Q: One residue of this site on the bacterial chaperone Skp stands out for having no side chain: a glycine in a helix crowded with lysines and glutamates.

The target is: MSKVKTVFITTLFFFFSVASLYAEDVVKIGIVDLQKIFEESSAGKLVRSEINKKGKEMEADLKSKGGEIEELKKKLEREAAVMSREQRETKEREIEIKILDIKRLKGRYNDELLKLQNTKLESMKKDIFDVVQDMGKKGGYLLIIEKLGVLYSPNTIDVTEELIKQYNDRFAKQ

The starting minibinder is: PRRRRFFIRFLRRLLEALRRSGGGPNGIRVAPLFWVVYLDEWFEELEEDIMPFLRPFRRGRLFRRRRR

Backbone model:
Amino acid sequence: MSKVKTVFITTLFFFFSVASLYAEDVVKIGIVDLQKIFEESSAGKLVRSEINKKGKEMEADLKSKGGEIEELKKKLEREAAVMSREQRETKEREIEIKILDIKRLKGRYNDELLKLQNTKLESMKKDIFDVVQDMGKKGGYLLIIEKLGVLYSPNTIDVTEELIKQYNDRFAKQ
Amino acid sequence: PRRRRFFIRFLRRLLEALRRSGGGPNGIRVAPLFWVVYLDEWFEELEEDIMPFLRPFRRGRLFRRRRR
């Protein structure tokens, strides 16, 4: 009688253990935060560094040209008393043209910065998509969804940190 | 005080631009936004310093005794 109860209890425990294992493997859904990947990944940090380097170069160029105008203004101020009206108006027109040239250059630089960001973000999206495909296949995921479209999820299915790690590892091997 | 005024004007414009872009339909453009706003503010200060100097006939009509 006690041996029969022991076998029954042991068999029941094994059956519940197996059932629990199957229930945990049925559905695997992941959520990723693309904004966090752009901000925190090694590639994202490099893109920001490149934009800041370019911005610094553009600043230096524009300020150099602005300094040239300031020097022309100073020269005109010193020489005004001995200049004809026509000479003064010609120099003033020269300065005005140079300011307009700076304005056009600034506009072009602003466009270049936006284009650089967009080009780099699109390249990163392609690389991130490849990493997501690999992680989803190897991890047995049914579906991986961008967090932007999710109103609620538990933190346990957020795989953003793992994705960042795998993306950083692939970036380092390139 | 001139650097303080520049910083205050720059910061105000940056915060407004961030508010505008944060409500945008498709994402965040943080790094180039800083530079665009900074260079725009720098150019406006350059223009404010130089343009009144360049227009003496208009200045004579509208701003004859503006300077000390």
């Amino acid at each position: 009688m006690s041996k029969v109860k022991t076998v029954f209890i042991t068999t029941l425990f094994f059956f519940f253990s197996v059932a629990s294992l199957y229930a945990e493997d049925v559905v695997k859904i992941g959520i990723v935060d693309l904004q966090k990947i752009f901000e925190e990944s090694s590639a994202g940090k490099l893109v920001r560094s490149e934009i800041n380097k370019k911005g610094k170069e553009m600043e230096a160029d524009l300020k150099s040209k602005g300094g040239e105008i300031e020097e022309l203004k100073k020269k005109l101020e010193r020489e005004a008393a001995v200049m004809s009206r026509e000479q003064r108006e010609t120099k003033e027109r020269e300065i005005e043209i140079k300011i307009l040239d700076i304005k056009r250059l600034k506009g072009r630089y602003n466009d270049e910065l936006l284009k650089l960001q967009n080009t780099k973000l699109e390249s990163m999206k392609k690389d991130i998509f490849d990493v997501v495909q690999d992680m989803g296949k190897k991890g047995g995921y049914l579906l991986i969804i961008e967090k932007l479209g999710v109103l609620y999820s538990p933190n346990t299915i957020d795989v953003t940190e793992e994705l960042i790690k795998q993306y950083n590892d692939r970036f380092a091997k390139q | 005080p001139r650097r303080r005024r520049f910083f205050i004007r720059f910061l105000r414009r940056l915060l407004e631009a961030l508010r505008r872009s944060g409500g945008g339909p498709n994402g965040i453009r943080v790094a180039p936004l800083f530079w665009v706003v900074y260079l725009d503010e720098w150019f406006e200060e350059l223009e404010e310093d130089i343009m009144p100097f360049l227009r003496p006939f208009r200045r004579g009509r509208l701003f004859r005794r503006r300077r000390r």

How do they meet?

A: The binder lays Trp35 over that glycine, Skp's Gly55, and runs its second helix along the target's helical surface. Every structure and effect here comes from a prediction model, with no binding measurements behind it.

Q: What does the binder mutant A31P/D40W do?

A: Predicted affinity decreases sharply. In the starting second helix, Ala31 rests against Skp's Ile51, while Asp40 forms a salt bridge with Skp's Lys106 and a hydrogen bond to its Asn110. The mutant cannot be placed reliably. Proline may distort the helix, or tryptophan may crowd a polar spot, but their effects cannot be separated. Neither is kept.

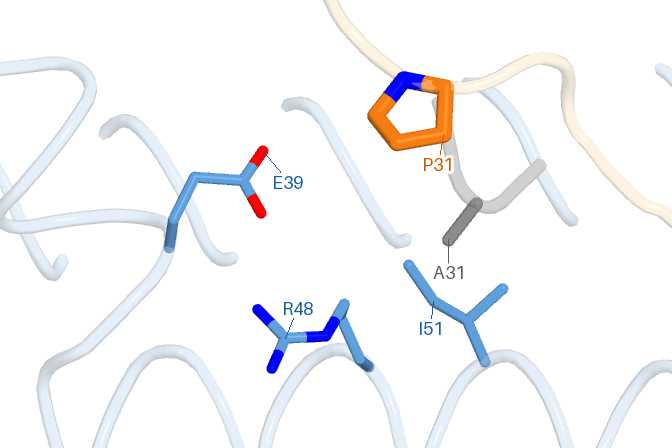
A31P is overlaid on the earlier pose near Skp's Glu39, Arg48 and Ile51, with the old side chain gray, the new one orange and target residues blue. Only one of the repeated predictions is pictured each time, with dashes for its possible hydrogen bonds; a bond that most other predictions lack is treated as absent in the text.

Q: And A31E/P32V?

A: Predicted affinity increases, making this the best design so far. Glu31 keeps the contact with Skp's Ile51 and also reaches its Asn52. Val32 meets the same target residues as the proline: Ile51, Leu113, Leu114 and Gln117. Elsewhere, binder Arg29 gains Skp's Leu121, though Trp35 loses its hydrogen bond to Skp's Asn52. Replacing proline may relax the helix while still covering a hydrophobic patch, but either mutation could be responsible.

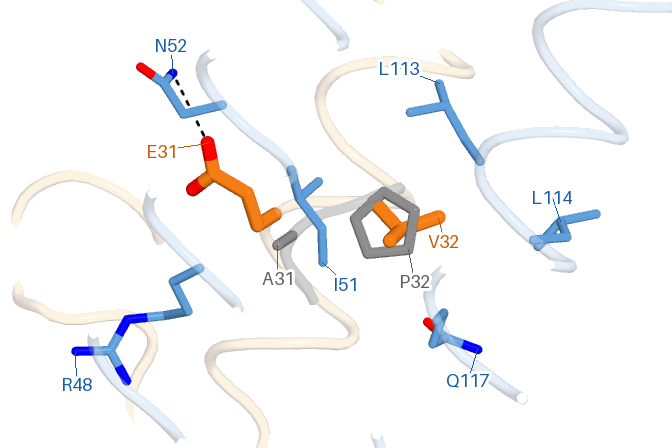
A31E/P32V is shown with Skp's Arg48, Ile51, Asn52, Leu113, Leu114 and Gln117.

Q: What about Y38R/R67D?

A: Predicted affinity is about the same, so neither is kept. In the second helix, Tyr38 hydrogen-bonds to Skp's Glu59 and Lys63. Arginine forms a salt bridge with the glutamate but brings positive charge near the lysine, so the effects may cancel. Binder position 67, in the tail, has no lasting contact either way.

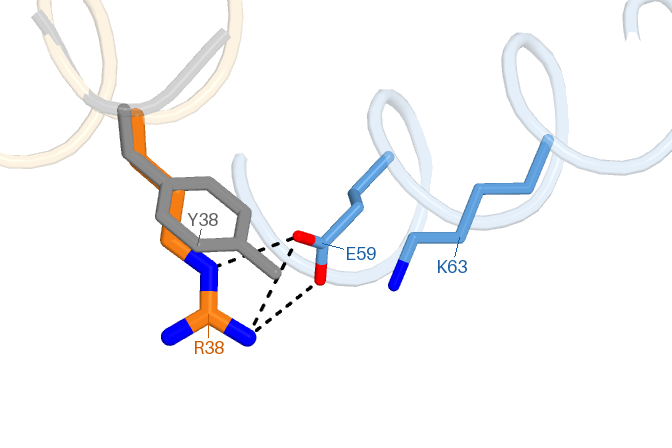
Y38R is shown beside Skp's Glu59 and Lys63.

Q: How does D40E/I50V fare?

A: It is predicted to leave binding much as it is. Glu40 preserves the salt bridge to Skp's Lys106 but loses the hydrogen bond to its Asn110. Farther along the helix, valine touches Skp's Ile69 and Ile99 just as isoleucine does, suggesting that a smaller hydrophobic side chain suffices.

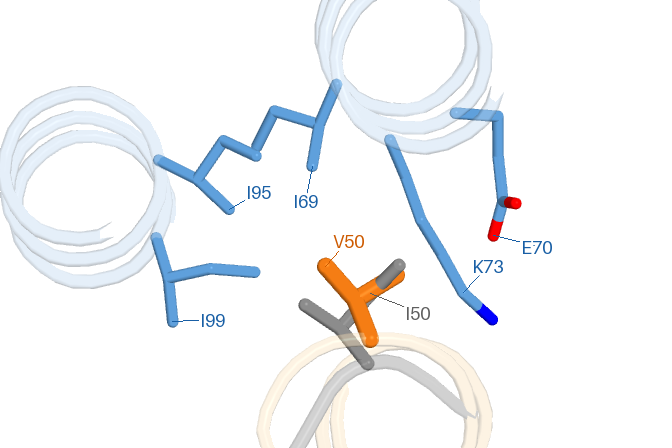
I50V is shown among Skp's Ile69, Glu70, Lys73, Ile95 and Ile99.

Q: And R61M/R67K?

A: The complex is predicted to be about equally stable. Arg61, in the binder's third helix, only grazes Skp's Glu89, and methionine finds no regular partner. Position 67 stays uninvolved, so there is probably little to gain or lose.

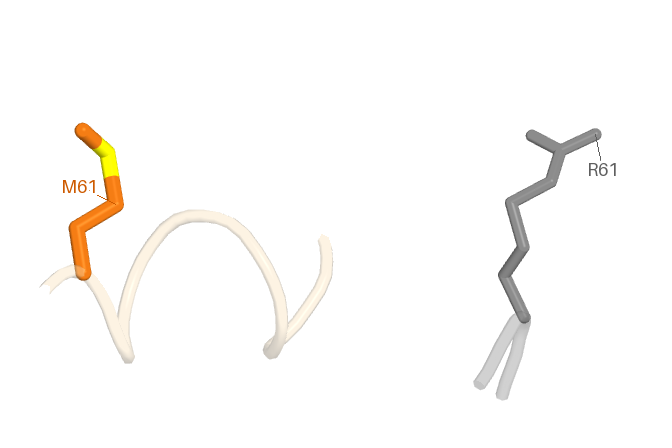
R61M is shown with the old binder overlaid on the new pose and no target residue close enough to draw.

Q: What happens with I28S/V36T?

A: Predicted affinity holds steady. Early in the second helix, Ile28 lies against Skp's Val47, Arg48, Leu121 and Met124; serine trades these contacts for a backbone hydrogen bond to Skp's Gln117. Thr36, like valine, meets Skp's Asn110. A new salt bridge from binder Glu31 to Skp's Arg48 may help offset the lost hydrophobic contact.

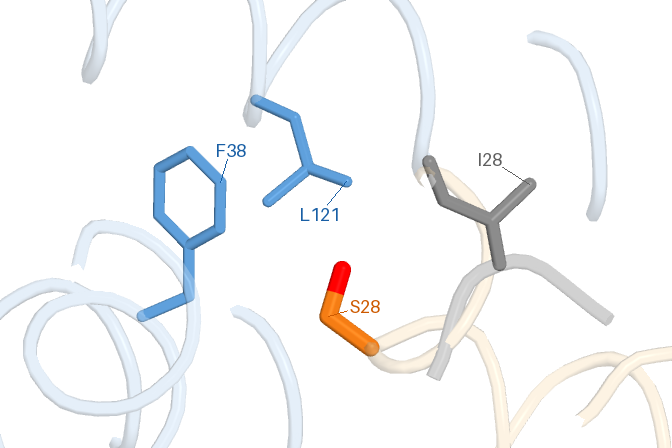
I28S is shown near Skp's Phe38 and Leu121, with the old binder overlaid on the new pose.

Q: And I28V/L54I?

A: There is little change in predicted binding. The shorter Val28 retains Skp's Val47 and Leu121 but loses its Arg48 and Met124. In the loop after the second helix, Ile54 matches leucine's contacts with Skp's Glu92, Ile95 and Glu96, as seems reasonable for such similar side chains.

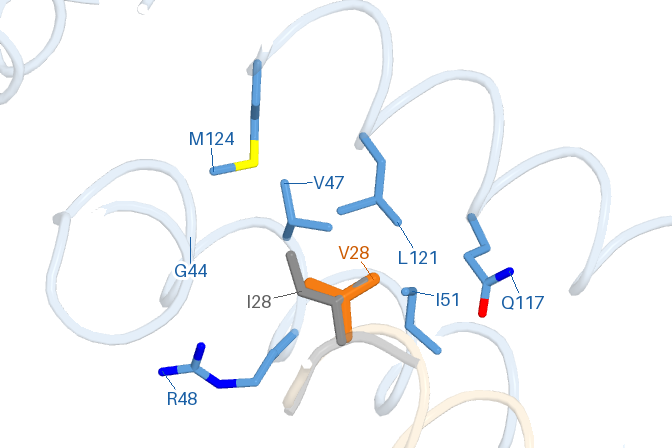
I28V is shown with target residues including Val47, Arg48, Leu121 and Met124.

Q: What does W42D/I50N do?

A: It is predicted to destabilize the complex severely and is discarded. Both positions lie in the second helix, where Trp42 covers Skp's Leu62, Lys63, Gly66 and Ile102, and Ile50 meets its Ile69 and Ile99. No dependable arrangement emerges for the mutant. Small polar side chains probably suit this largely hydrophobic stretch poorly, though neither mutation can be blamed alone.

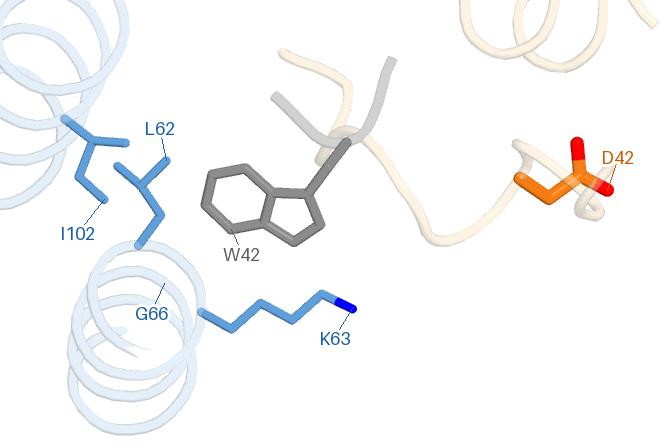
W42D is overlaid on the earlier pose beside Skp's Leu62, Lys63, Gly66 and Ile102.

Q: How about L54I/R64K?

A: Predicted affinity is essentially unchanged, leaving A31E/P32V as the best design so far. Ile54 keeps Skp's Glu92 and Ile95 but loses its Glu96. In the binder's tail, Arg64 sits near Skp's like-charged Arg85, whereas lysine has no persistent contact. Any relief of repulsion appears to count for little.

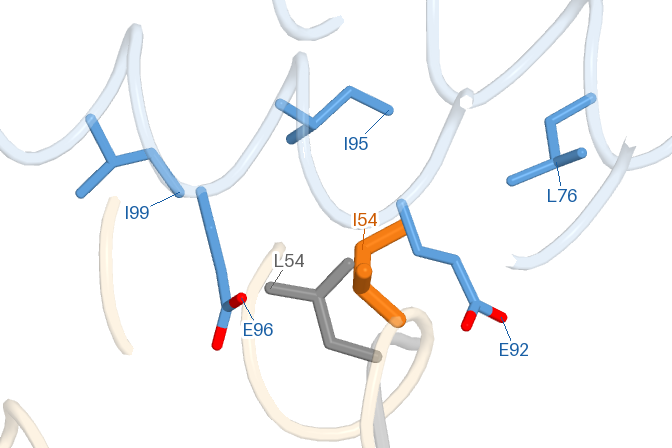
L54I is shown with Skp's Leu76, Glu92, Ile95, Glu96 and Ile99.

Q: And G24N/G27P?

A: This pair is predicted to improve binding and joins the best design so far. Both glycines only skim the target near its Glu39. Now Asn24, in the loop before the second helix, reaches Skp's Leu148, and Pro27 nestles against its Gln35, Phe38 and Glu39. Binder Asn26 also meets that phenylalanine, and Trp35 regains its hydrogen bond. Proline often suits the start of a helix, and replacing flexible glycines may steady this segment while adding contact surface. The credit belongs to the pair.

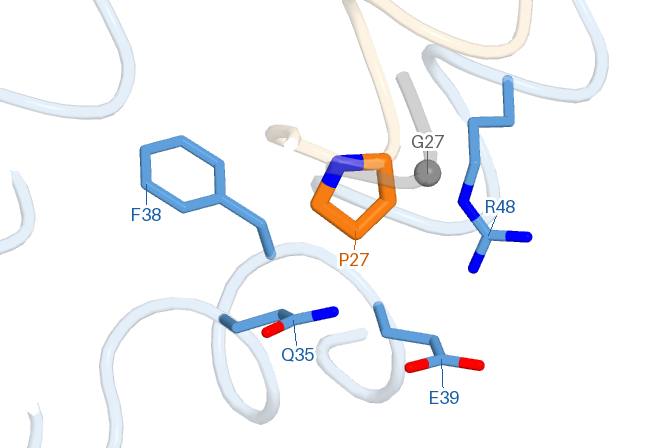
G27P is shown beside Skp's Gln35, Phe38, Glu39 and Arg48.

Q: What about R29L/E47D?

A: It is predicted to impair binding greatly and is dropped. In the second helix, Arg29 lies along Skp's Gln117 and Leu121, despite the like charge of its Lys125 nearby, while Glu47 has no regular partner. The mutant's placement is too uncertain to interpret. Losing arginine's long, polar-tipped side chain may matter, but the contacts do not explain so large a drop.

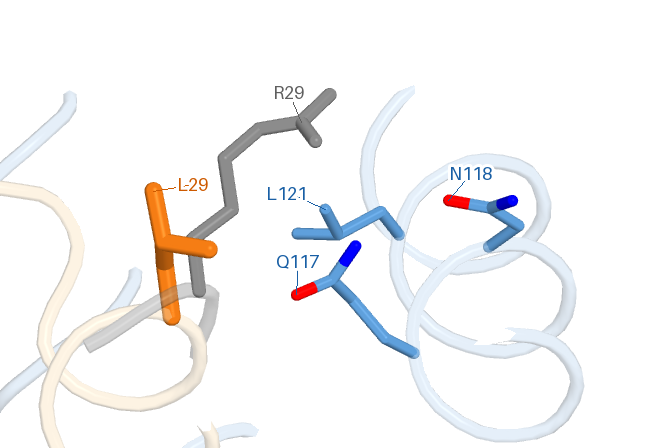
R29L is overlaid on the earlier pose near Skp's Gln117, Asn118 and Leu121.

Q: And R2K/L54R?

A: Predicted stability stays about level. Position 2, in the binder's first helix, has no lasting contact before or after. Arg54 gives up leucine's contacts with Skp's Glu92 and Glu96, and binder Phe53 leaves Skp's Lys73, Leu76 and Glu77. New contacts from binder Leu46 and Ile50 to Skp's Glu70 may compensate.

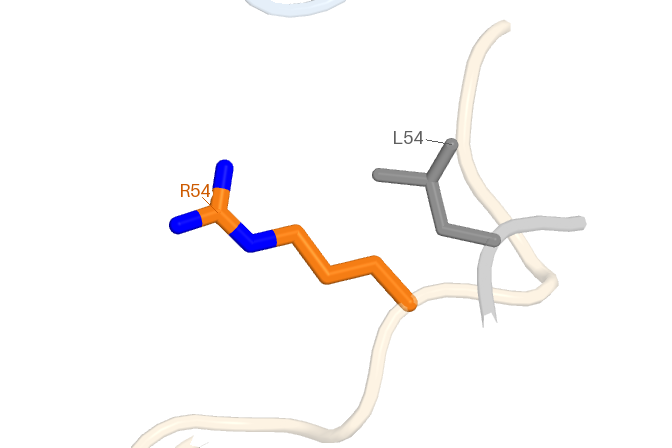
L54R is shown with the old binder overlaid on the new pose and no target residue within drawing range.

Q: How does E47D/L62V fare?

A: Predicted affinity hardly moves. Asp47 just brushes Skp's Ile99, and in the third helix Val62 loses leucine's faint contact with Skp's Glu96. Tolerance of E47D here points toward R29L as the cause of the earlier drop, although it is never tested alone.

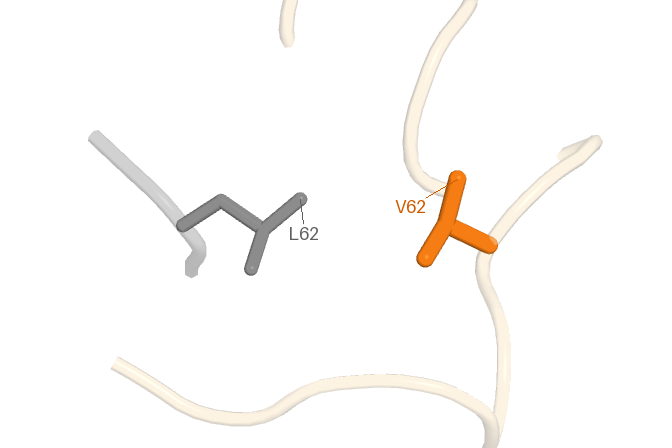
L62V is shown with the old binder overlaid on the new pose and no target residue near enough to include.

Q: What happens with D40S/F63Y?

A: Binding is predicted to remain similar. Ser40 only grazes Skp's Lys106 and Asn110, losing both the salt bridge and the hydrogen bond, while position 63 in the third helix stays uninvolved. Those polar bonds therefore seem dispensable, and their loss alone is unlikely to explain A31P/D40W.

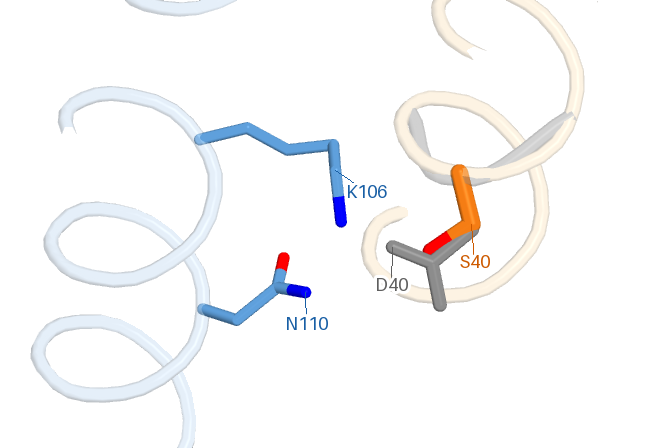
D40S is shown beside Skp's Lys106 and Asn110.

Q: And L54R/F57V?

A: The predicted effect is roughly neutral. This time Arg54 forms a salt bridge with Skp's Glu96 in place of leucine's contacts, but binder Phe53 again loses Skp's Leu76 and Glu77, perhaps offsetting the gain. Loop position 57 has no consistent partner with either side chain.

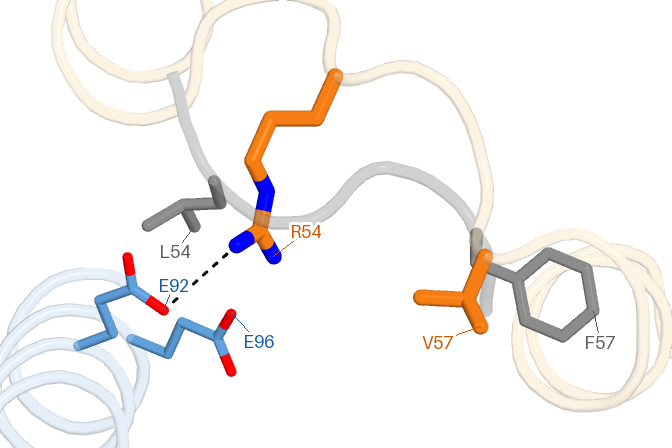
L54R/F57V is shown with Skp's Glu92 and Glu96, the old binder overlaid on the new pose.

Q: Which design is best overall?

A: The one carrying G24N/G27P/A31E/P32V, predicted to bind far better than the start and modelled with a confident interface.

Its sequence is: PRRRRFFIRFLRRLLEALRRSGGNPNPIRVEVLFWVVYLDEWFEELEEDIMPFLRPFRRGRLFRRRRR

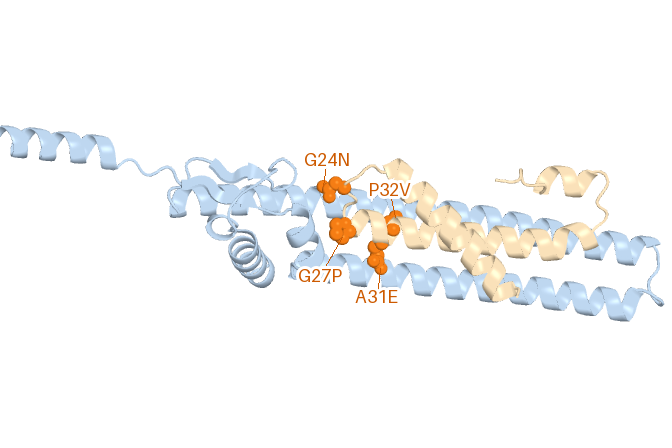
The whole complex shows Skp in pale blue and the binder in pale orange, with side chains that differ from the start as orange spheres.

Q: What does Skp want from a binder?

A: The predictions favor a long helix with a hydrophobic face. At its beginning, they prefer Asn24 with Pro27 over glycines, near Skp's Leu148 and Phe38, and Glu31 with Val32 around Skp's Ile51. Binder Arg29 appears worth keeping. Farther along, the binder's Trp35 and Trp42 cover target glycines, while its Phe43, Leu46 and Ile50 meet target isoleucines, though several of these roles rest on contacts alone.

Binder positions 28 and 54 accept varied side chains, position 40 accepts glutamate or serine, and the mutants with new salt bridges bring no clear predicted gain. The combinations to avoid are proline at 31 with tryptophan at 40, small polar residues at 42 and 50, and leucine at 29 with aspartate at 47, where the leucine is the likelier problem.